Target, a response regulator from Leptolyngbyaceae: MYKIAVLDDDETWNVAAKRFFSRQGFEVKTFTSPSDFLAEAEQFNLALIDFYLSSSREAPSDLNGYAIIRNLKHSLEKCPILVLVSAFVDMESARLFPEADFFLVKDIGLDIISQRARELIESRQNPLEFQPMPLMNQI

Starting design, a 66-residue minibinder: MSAAEILRRYARSPRLREFIFIYGFAISQGKLSFEEAYRLFRKVMSPEEAERVVRALFEVVREAQQ

Co-folded model of the target and the binder:
Amino acid sequence: MYKIAVLDDDETWNVAAKRFFSRQGFEVKTFTSPSDFLAEAEQFNLALIDFYLSSSREAPSDLNGYAIIRNLKHSLEKCPILVLVSAFVDMESARLFPEADFFLVKDIGLDIISQRARELIESRQNPLEFQPMPLMNQI
Amino acid sequence: MSAAEILRRYARSPRLREFIFIYGFAISQGKLSFEEAYRLFRKVMSPEEAERVVRALFEVVREAQQ
């Protein structure tokens, strides 16, 4: 059973994501606190991290979702797949955030997000058995 | 009006607040030129507004990096 973290200060979205992803067979834990997420980060296969964490100012100053991703990439030996999430900014901006493993817009829907999450996790675990992902490898 | 005050007014909109935050960060990292930022903001505002917002963004970023 794959473990997914959701770091987002939008609690309504967190409830919906947890319910949907759990029904898809994921083990899901949601966080509104960056420090609480960082304390448990290594236990997850994938993390969905919102860029704008406006209500959570307990982490280091200037901390945003991409800053968290950069810190984890440089600090963890066993790092989850780190997906940067936005409510409004679309995929063409993904090139601005190269240290994120993937970039997603919430508007694509929870069904597509869950499918992408499974594909990313499985590709990392079985790269020789998994065919290249032509839709995302070319962006 | 100061650059920060201009941005604060536009940031009252959740969509524009996210644009300002995300693209302001990209500008601070040297990853986004004025022309590129202008083109991105033009997707959601008029030419006059996009120029005003982007100019304010570059000013705020420059001041923060001194």

The target site joins a largely hydrophobic surface (Phe51, Tyr52, Tyr66, Phe88, Val89, Leu96, Phe97) with charged residues such as Arg70, Glu92 and Arg95. The binder meets it mainly through helix 2, with help from helix 3. Residues named here belong to the binder if numbered below 50, and otherwise to the target.

All structures and outcomes are computed, and none is measured. Each mutant is built on and compared with the template, the best design so far.

## Mutant 1

Problem: What does p.Glu18Met + p.Glu36Asp do to the starting design?

Solution: Predicted affinity decreases, and no reliable pose emerges. Glu18 hydrogen-bonds to Ser86 and the backbone of Ala87, Phe88 and Val89, which methionine cannot mimic. The shorter Asp36 may also strain the salt bridge to Arg95.

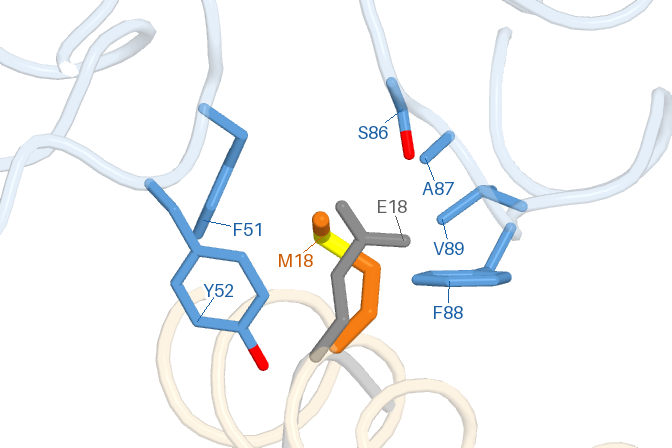
Position 18 in p.Glu18Met near Ser86, Ala87, Phe88 and Val89, with the old side chain gray, the new orange and target residues blue. The close-ups each come from a single predicted structure, whose polar contacts are dashed; some don't hold up in repeat predictions, and the text doesn't count them.

## Mutant 2

Problem: How does p.Leu40Ile + p.Lys43Leu, on helix 3, fare?

Solution: It comes out behind in the prediction, with uncertain placement. Leu40 only grazes Glu92 and Ser93, so removing the charge that pairs Lys43 with Glu92 is the likelier cause.

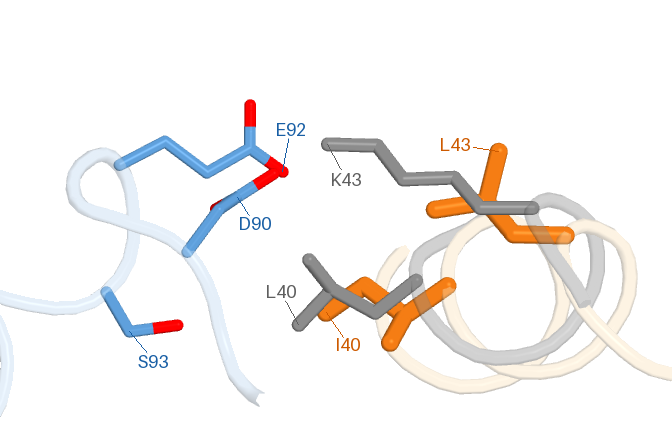
p.Leu40Ile + p.Lys43Leu near Asp90, Glu92 and Ser93.

## Mutant 3

Problem: What follows from p.Ala26Val + p.Gln29Glu, on helix 2?

Solution: The pair is expected to enhance affinity and becomes the template. Alanine packs against Leu96, whereas the larger valine also reaches Phe97. At position 29, a hydrogen bond to Arg70 becomes a salt bridge. Either gain could be responsible.

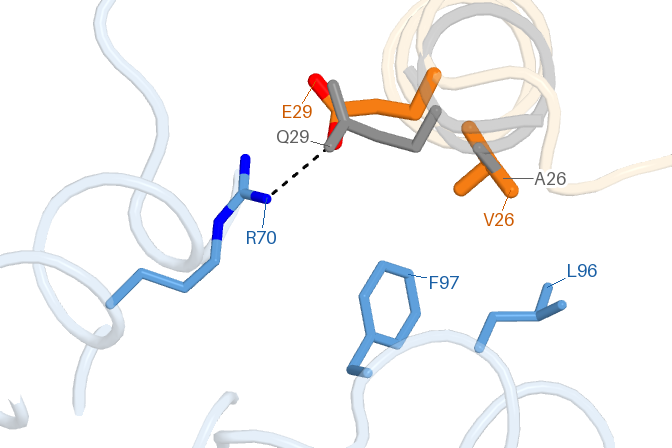
p.Ala26Val + p.Gln29Glu beside Arg70, Leu96 and Phe97.

## Mutant 4

Problem: What is the effect of p.Glu29Pro + p.Arg39Lys?

Solution: The predicted effect is strongly negative, with no dependable pose. Proline cannot pair with Arg70 and may distort helix 2. Arg39 has no steady target contact in this template, making it the lesser suspect.

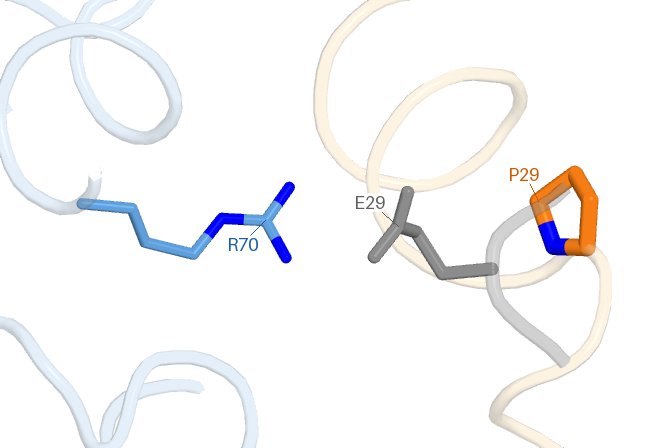
p.Glu29Pro near Arg70, laid onto the earlier design's pose.

## Mutant 5

Problem: How does helix 3 respond to p.Glu36Met + p.Leu40Lys?

Solution: Predicted affinity decreases sharply, and the binder's position is unresolved. Methionine cannot keep the salt bridge from Glu36 to Arg95. Leu40 merely brushes Ser93, but a lysine there might disturb the binder's own packing.

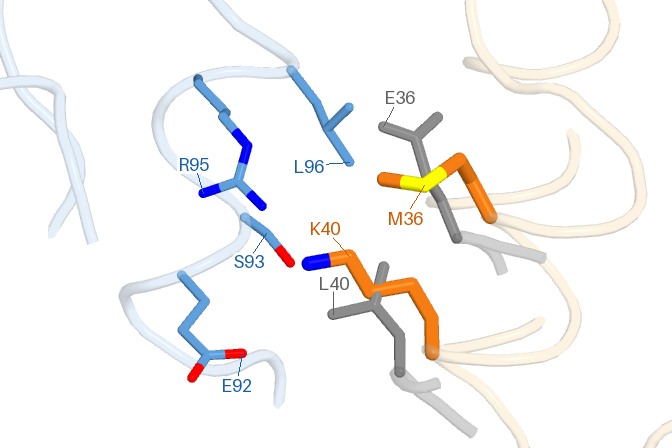
p.Glu36Met + p.Leu40Lys near Glu92, Ser93, Arg95 and Leu96.

## Mutant 6

Problem: Where does p.Phe25Leu + p.Arg39Glu leave the design?

Solution: It falls far behind in the prediction and lacks a convincing pose. Phe25 lies against Phe51 and Tyr66, rings that leucine probably covers less well. The charge reversal at position 39 may contribute too.

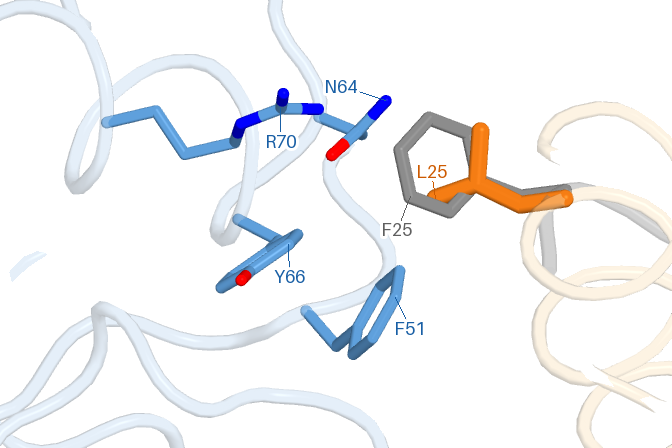
p.Phe25Leu near Phe51, Asn64, Tyr66 and Arg70.

## Mutant 7

Problem: What happens with p.Phe19Leu + p.Phe21Val?

Solution: The pair is computed to be highly unfavorable. Leu19 keeps Val89 but loses Phe88, while Val21 keeps Tyr52 but loses Phe51 and Asn64. Glu18 also gives up its Ala87 packing and its bond to the Val89 backbone, suggesting a looser hold on that loop.

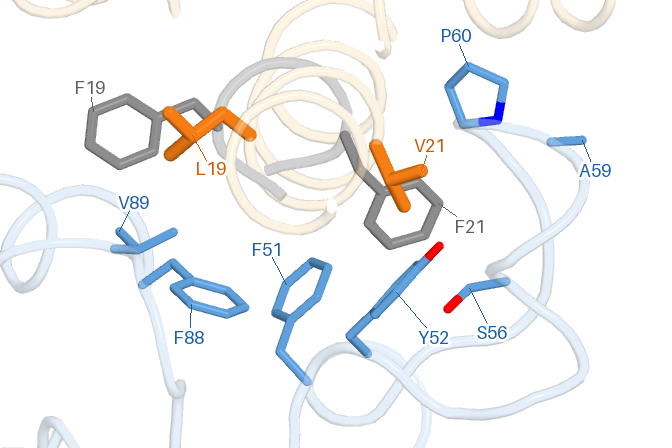
p.Phe19Leu + p.Phe21Val near Phe51, Tyr52, Phe88 and Val89.

## Mutant 8

Problem: How does p.Ile22Val + p.Val26Ala compare with the template?

Solution: It is expected to reduce affinity. Val22 retains isoleucine's partners, Phe51, Val89 and Phe97, but Ala26 touches only Leu96 and no longer Phe97. Glu18 also loses its bond to the Val89 backbone. Trimming both residues may leave this hydrophobic patch underfilled.

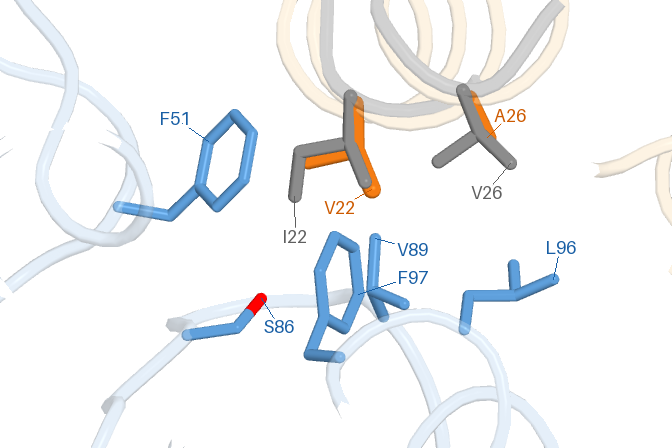
p.Ile22Val + p.Val26Ala beside Phe51, Val89, Leu96 and Phe97.

## Mutant 9

Problem: What comes of p.Glu18Leu + p.Phe21Tyr?

Solution: The predicted effect is heavily negative, and no trustworthy pose is found. Leucine cannot accept the hydrogen bonds that Glu18 takes from the target loop. Tyr21 adds a hydroxyl where phenylalanine meets Phe51, Tyr52 and Asn64, with unknown effect.

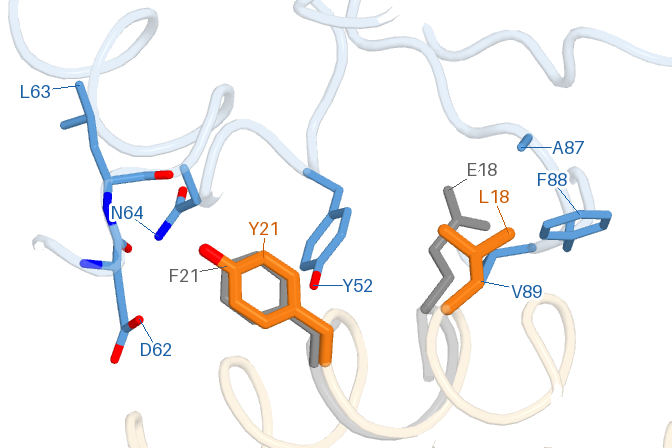
p.Glu18Leu + p.Phe21Tyr near Tyr52, Asn64, Phe88 and Val89, laid onto the earlier design's pose.

## Mutant 10

Problem: How does p.Glu18Asp + p.Arg39Phe turn out?

Solution: Predicted affinity decreases steeply, leaving the pose in doubt. Aspartate keeps the charge but is one carbon shorter, so it may not reach Ser86 and the loop backbone. A cost from Phe39 cannot be excluded.

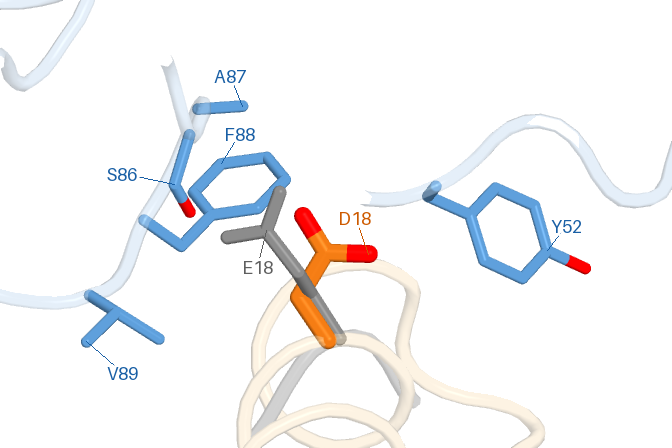
p.Glu18Asp near Ser86, Ala87, Phe88 and Val89.

## Mutant 11

Problem: What results from p.Phe21His + p.Lys31Arg?

Solution: The mutant comes out ahead in the prediction and is the new template. In the binder's loop, Lys31 hardly meets Leu96, whereas Arg31 hydrogen-bonds to its backbone. His21 keeps Tyr52 but gives up Phe51 and Asn64. The new bond may supply the gain, though neither mutation is tested alone.

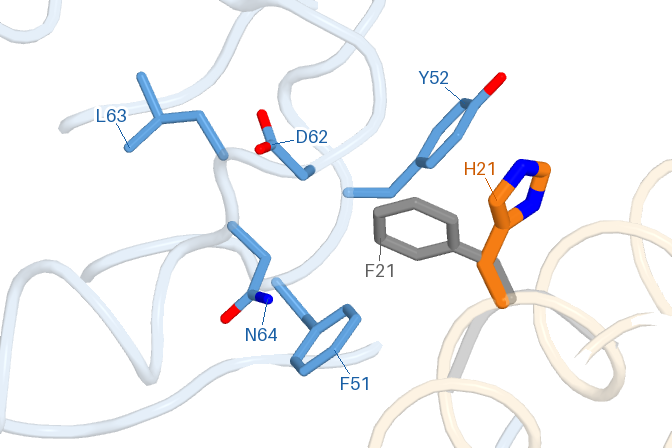
p.Phe21His near Phe51, Tyr52 and Asn64.

## Mutant 12

Problem: What does p.His21Gly + p.Phe25Tyr change?

Solution: It is computed to be very unfavorable. Tyr25 keeps the ring's contacts with Phe51, Asn64 and Tyr66. Gly21 trades packing on Tyr52 for a backbone hydrogen bond, which Arg17 also gains, while Glu36 loses its salt bridge to Arg95. Glycine may loosen the helix and let the binder shift.

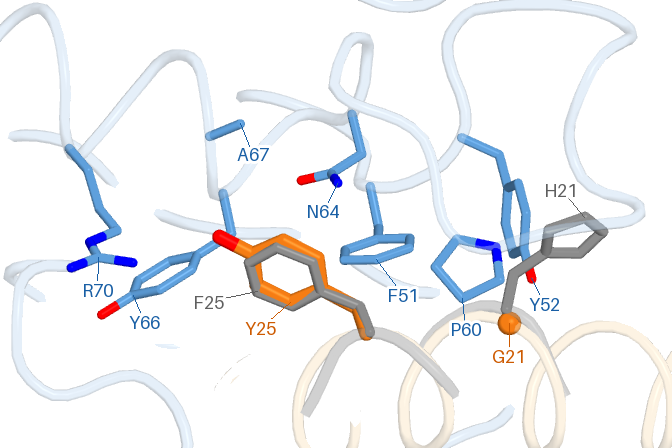
p.His21Gly + p.Phe25Tyr near Phe51, Tyr52, Asn64 and Tyr66.

## Mutant 13

Problem: How is binding affected by p.Phe19Leu + p.Phe25Gln?

Solution: The pair is expected to reduce affinity greatly, and no clear pose forms. Phe19 rests on Phe88 and Val89, and Phe25 on Phe51, Asn64 and Tyr66. Smaller or polar side chains probably cover these surfaces poorly.

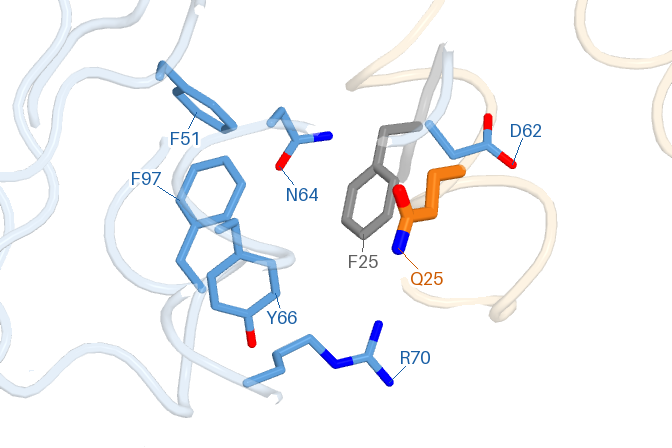
p.Phe25Gln near Phe51, Asn64 and Tyr66.

## Mutant 14

Problem: What about p.Ile22Val + p.Val44Ala?

Solution: Predicted affinity increases, and both mutations enter the template. Val22 still packs against Phe51, Val89 and Phe97, and Glu18 gains packing on Val89. Position 44 has no steady target contact before or after, so the contacts explain little of the gain. Since mutant 8 also carries Val22, its setback more likely involves Ala26.

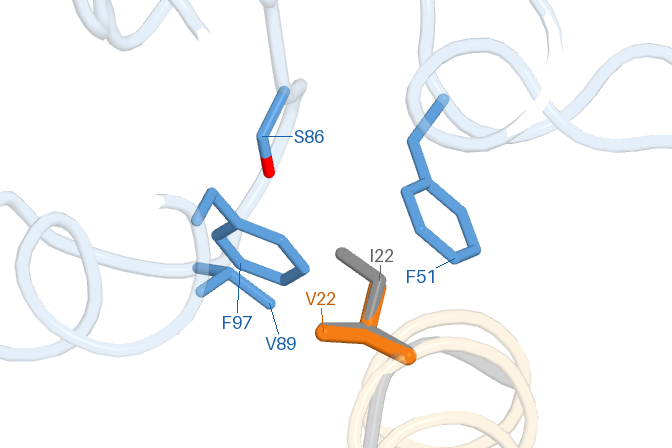
p.Ile22Val beside Phe51, Val89 and Phe97.

## Mutant 15

Problem: What is the outcome of p.Arg15Lys + p.Phe19Ala?

Solution: The prediction puts it far behind. Lys15 keeps Phe88 and adds a salt bridge to Asp107, but Ala19 touches only Phe88 and loses Val89. Glu18 also loses its bonds to the Phe88 and Val89 backbone. As in mutant 7, a smaller residue at 19 may unsettle its neighbor.

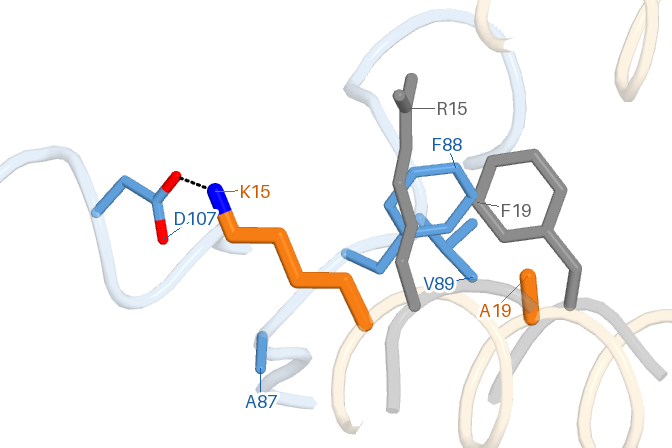
p.Arg15Lys + p.Phe19Ala near Phe88, Val89 and Asp107.

## Mutant 16

Problem: How does p.Phe25Val + p.Glu29Asp perform?

Solution: The predicted effect is markedly negative. Asp29 preserves the salt bridge to Arg70, while Val25 holds Phe51 but loses Asn64 and Tyr66. The missing ring seems the likelier cause.

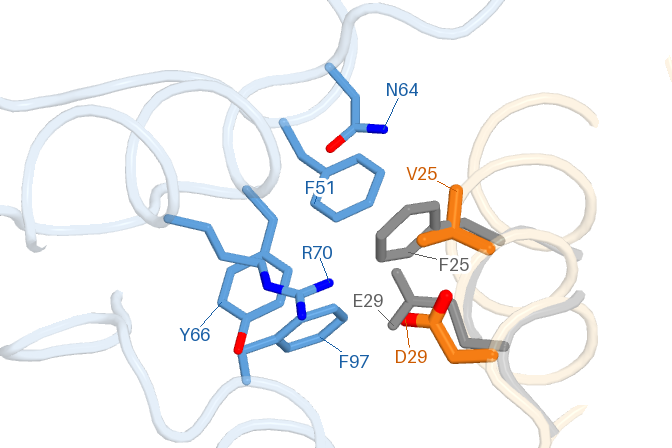
p.Phe25Val + p.Glu29Asp near Phe51, Asn64, Tyr66 and Arg70.

## Mutant 17

Problem: What does p.Val26Leu + p.Glu36Lys bring?

Solution: It is computed to be strongly unfavorable, with no settled pose. Lys36 replaces the salt bridge to Arg95 with a likely repulsion, and leucine may crowd the space valine fills against Leu96 and Phe97.

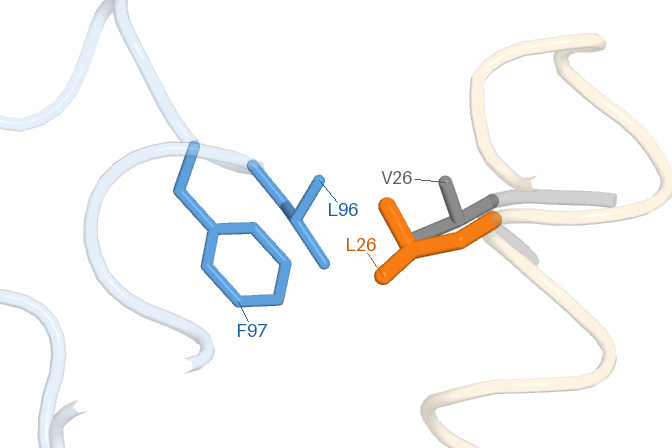
p.Val26Leu beside Leu96 and Phe97.

## Mutant 18

Problem: How does p.Phe25Tyr + p.Val26Ala measure up?

Solution: Predicted affinity decreases. Tyr25 keeps Phe51 and Tyr66, loses Asn64 and hydrogen-bonds to Arg70. Ala26 again loses Phe97, and Arg31 swaps its backbone bond for packing on Leu96 and Pro98. The new contacts apparently do not repay the losses.

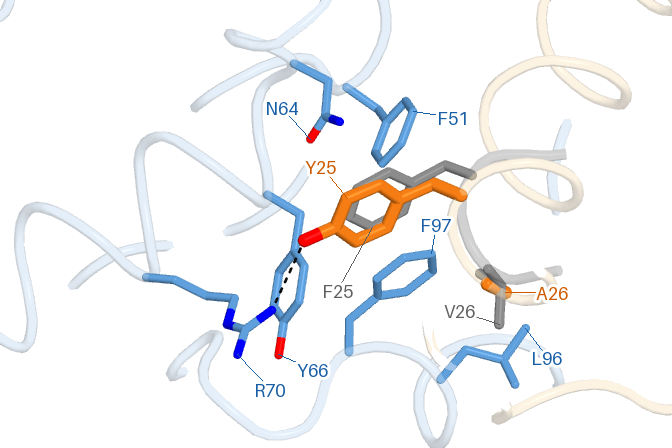
p.Phe25Tyr + p.Val26Ala near Phe51, Tyr66, Arg70, Leu96 and Phe97.

## Mutant 19

Problem: What happens under p.Phe25Thr + p.Glu29Ala?

Solution: It is expected to reduce affinity considerably. Thr25 touches Phe51 and hydrogen-bonds to Asn64 but loses Tyr66, and Ala29 forfeits the Arg70 salt bridge. Arg31 gains contacts with Tyr66 and Pro98 but now lies near Arg70, where the like charges probably repel.

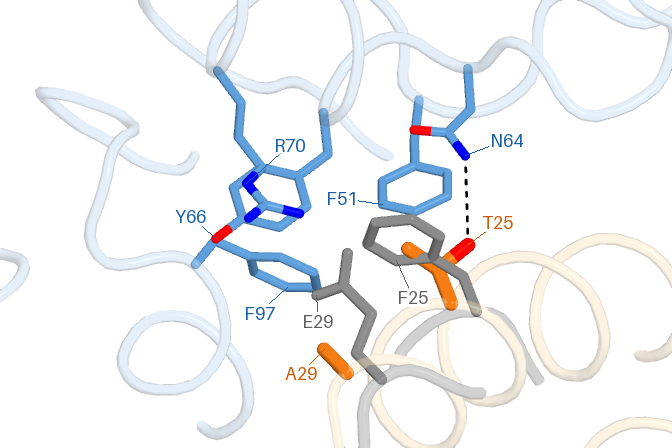
p.Phe25Thr + p.Glu29Ala near Phe51, Asn64, Tyr66 and Arg70.

## The final design

The best design is mutant 14, which carries p.Phe21His + p.Ile22Val + p.Ala26Val + p.Gln29Glu + p.Lys31Arg + p.Val44Ala. It comes out far ahead of the start in the prediction, with a confidently modelled interface.

Final sequence: MSAAEILRRYARSPRLREFIHVYGFVISEGRLSFEEAYRLFRKAMSPEEAERVVRALFEVVREAQQ

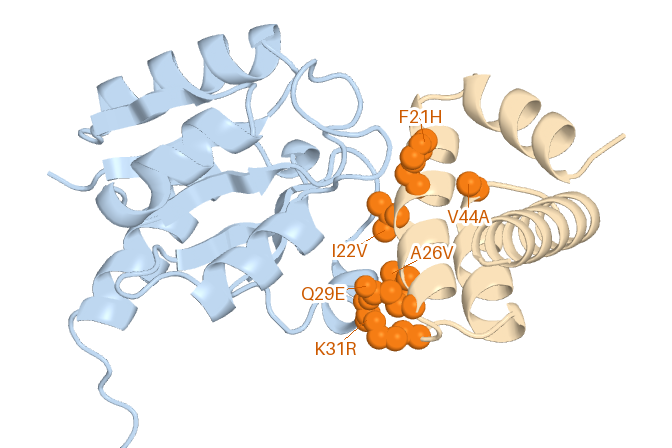
The final complex, with the target pale blue, the binder pale orange and side chains that differ from the start as orange spheres.

## What this target wants

Because mutations come in pairs, preferences at single positions are inferences. The predictions favor a helix with Glu18 bonded to Ser86 and the following loop backbone, despite the like charge of nearby Asp50. They favor phenylalanine at 19, against Phe88 and Val89, and at 25, against Phe51 and Tyr66. Valine suits positions 22 and 26, both touching Phe97, and histidine serves at 21, beside Tyr52. Tyr23, never varied, packs on Val89 and Leu96 and hydrogen-bonds to Ser93.

Around this core, the predictions favor complementary charges: Glu29 for Arg70, Glu36 for Arg95, and Lys43 for Asp90 and Glu92, with Arg39 also pairing with Glu92 in the final model. Arg31 adds a bond to the Leu96 backbone.

They weigh against shortening or neutralizing Glu18 or Glu36, shrinking Phe19, replacing Phe25 even with tyrosine, using alanine or leucine at 26, and placing glycine or proline in the binding helix.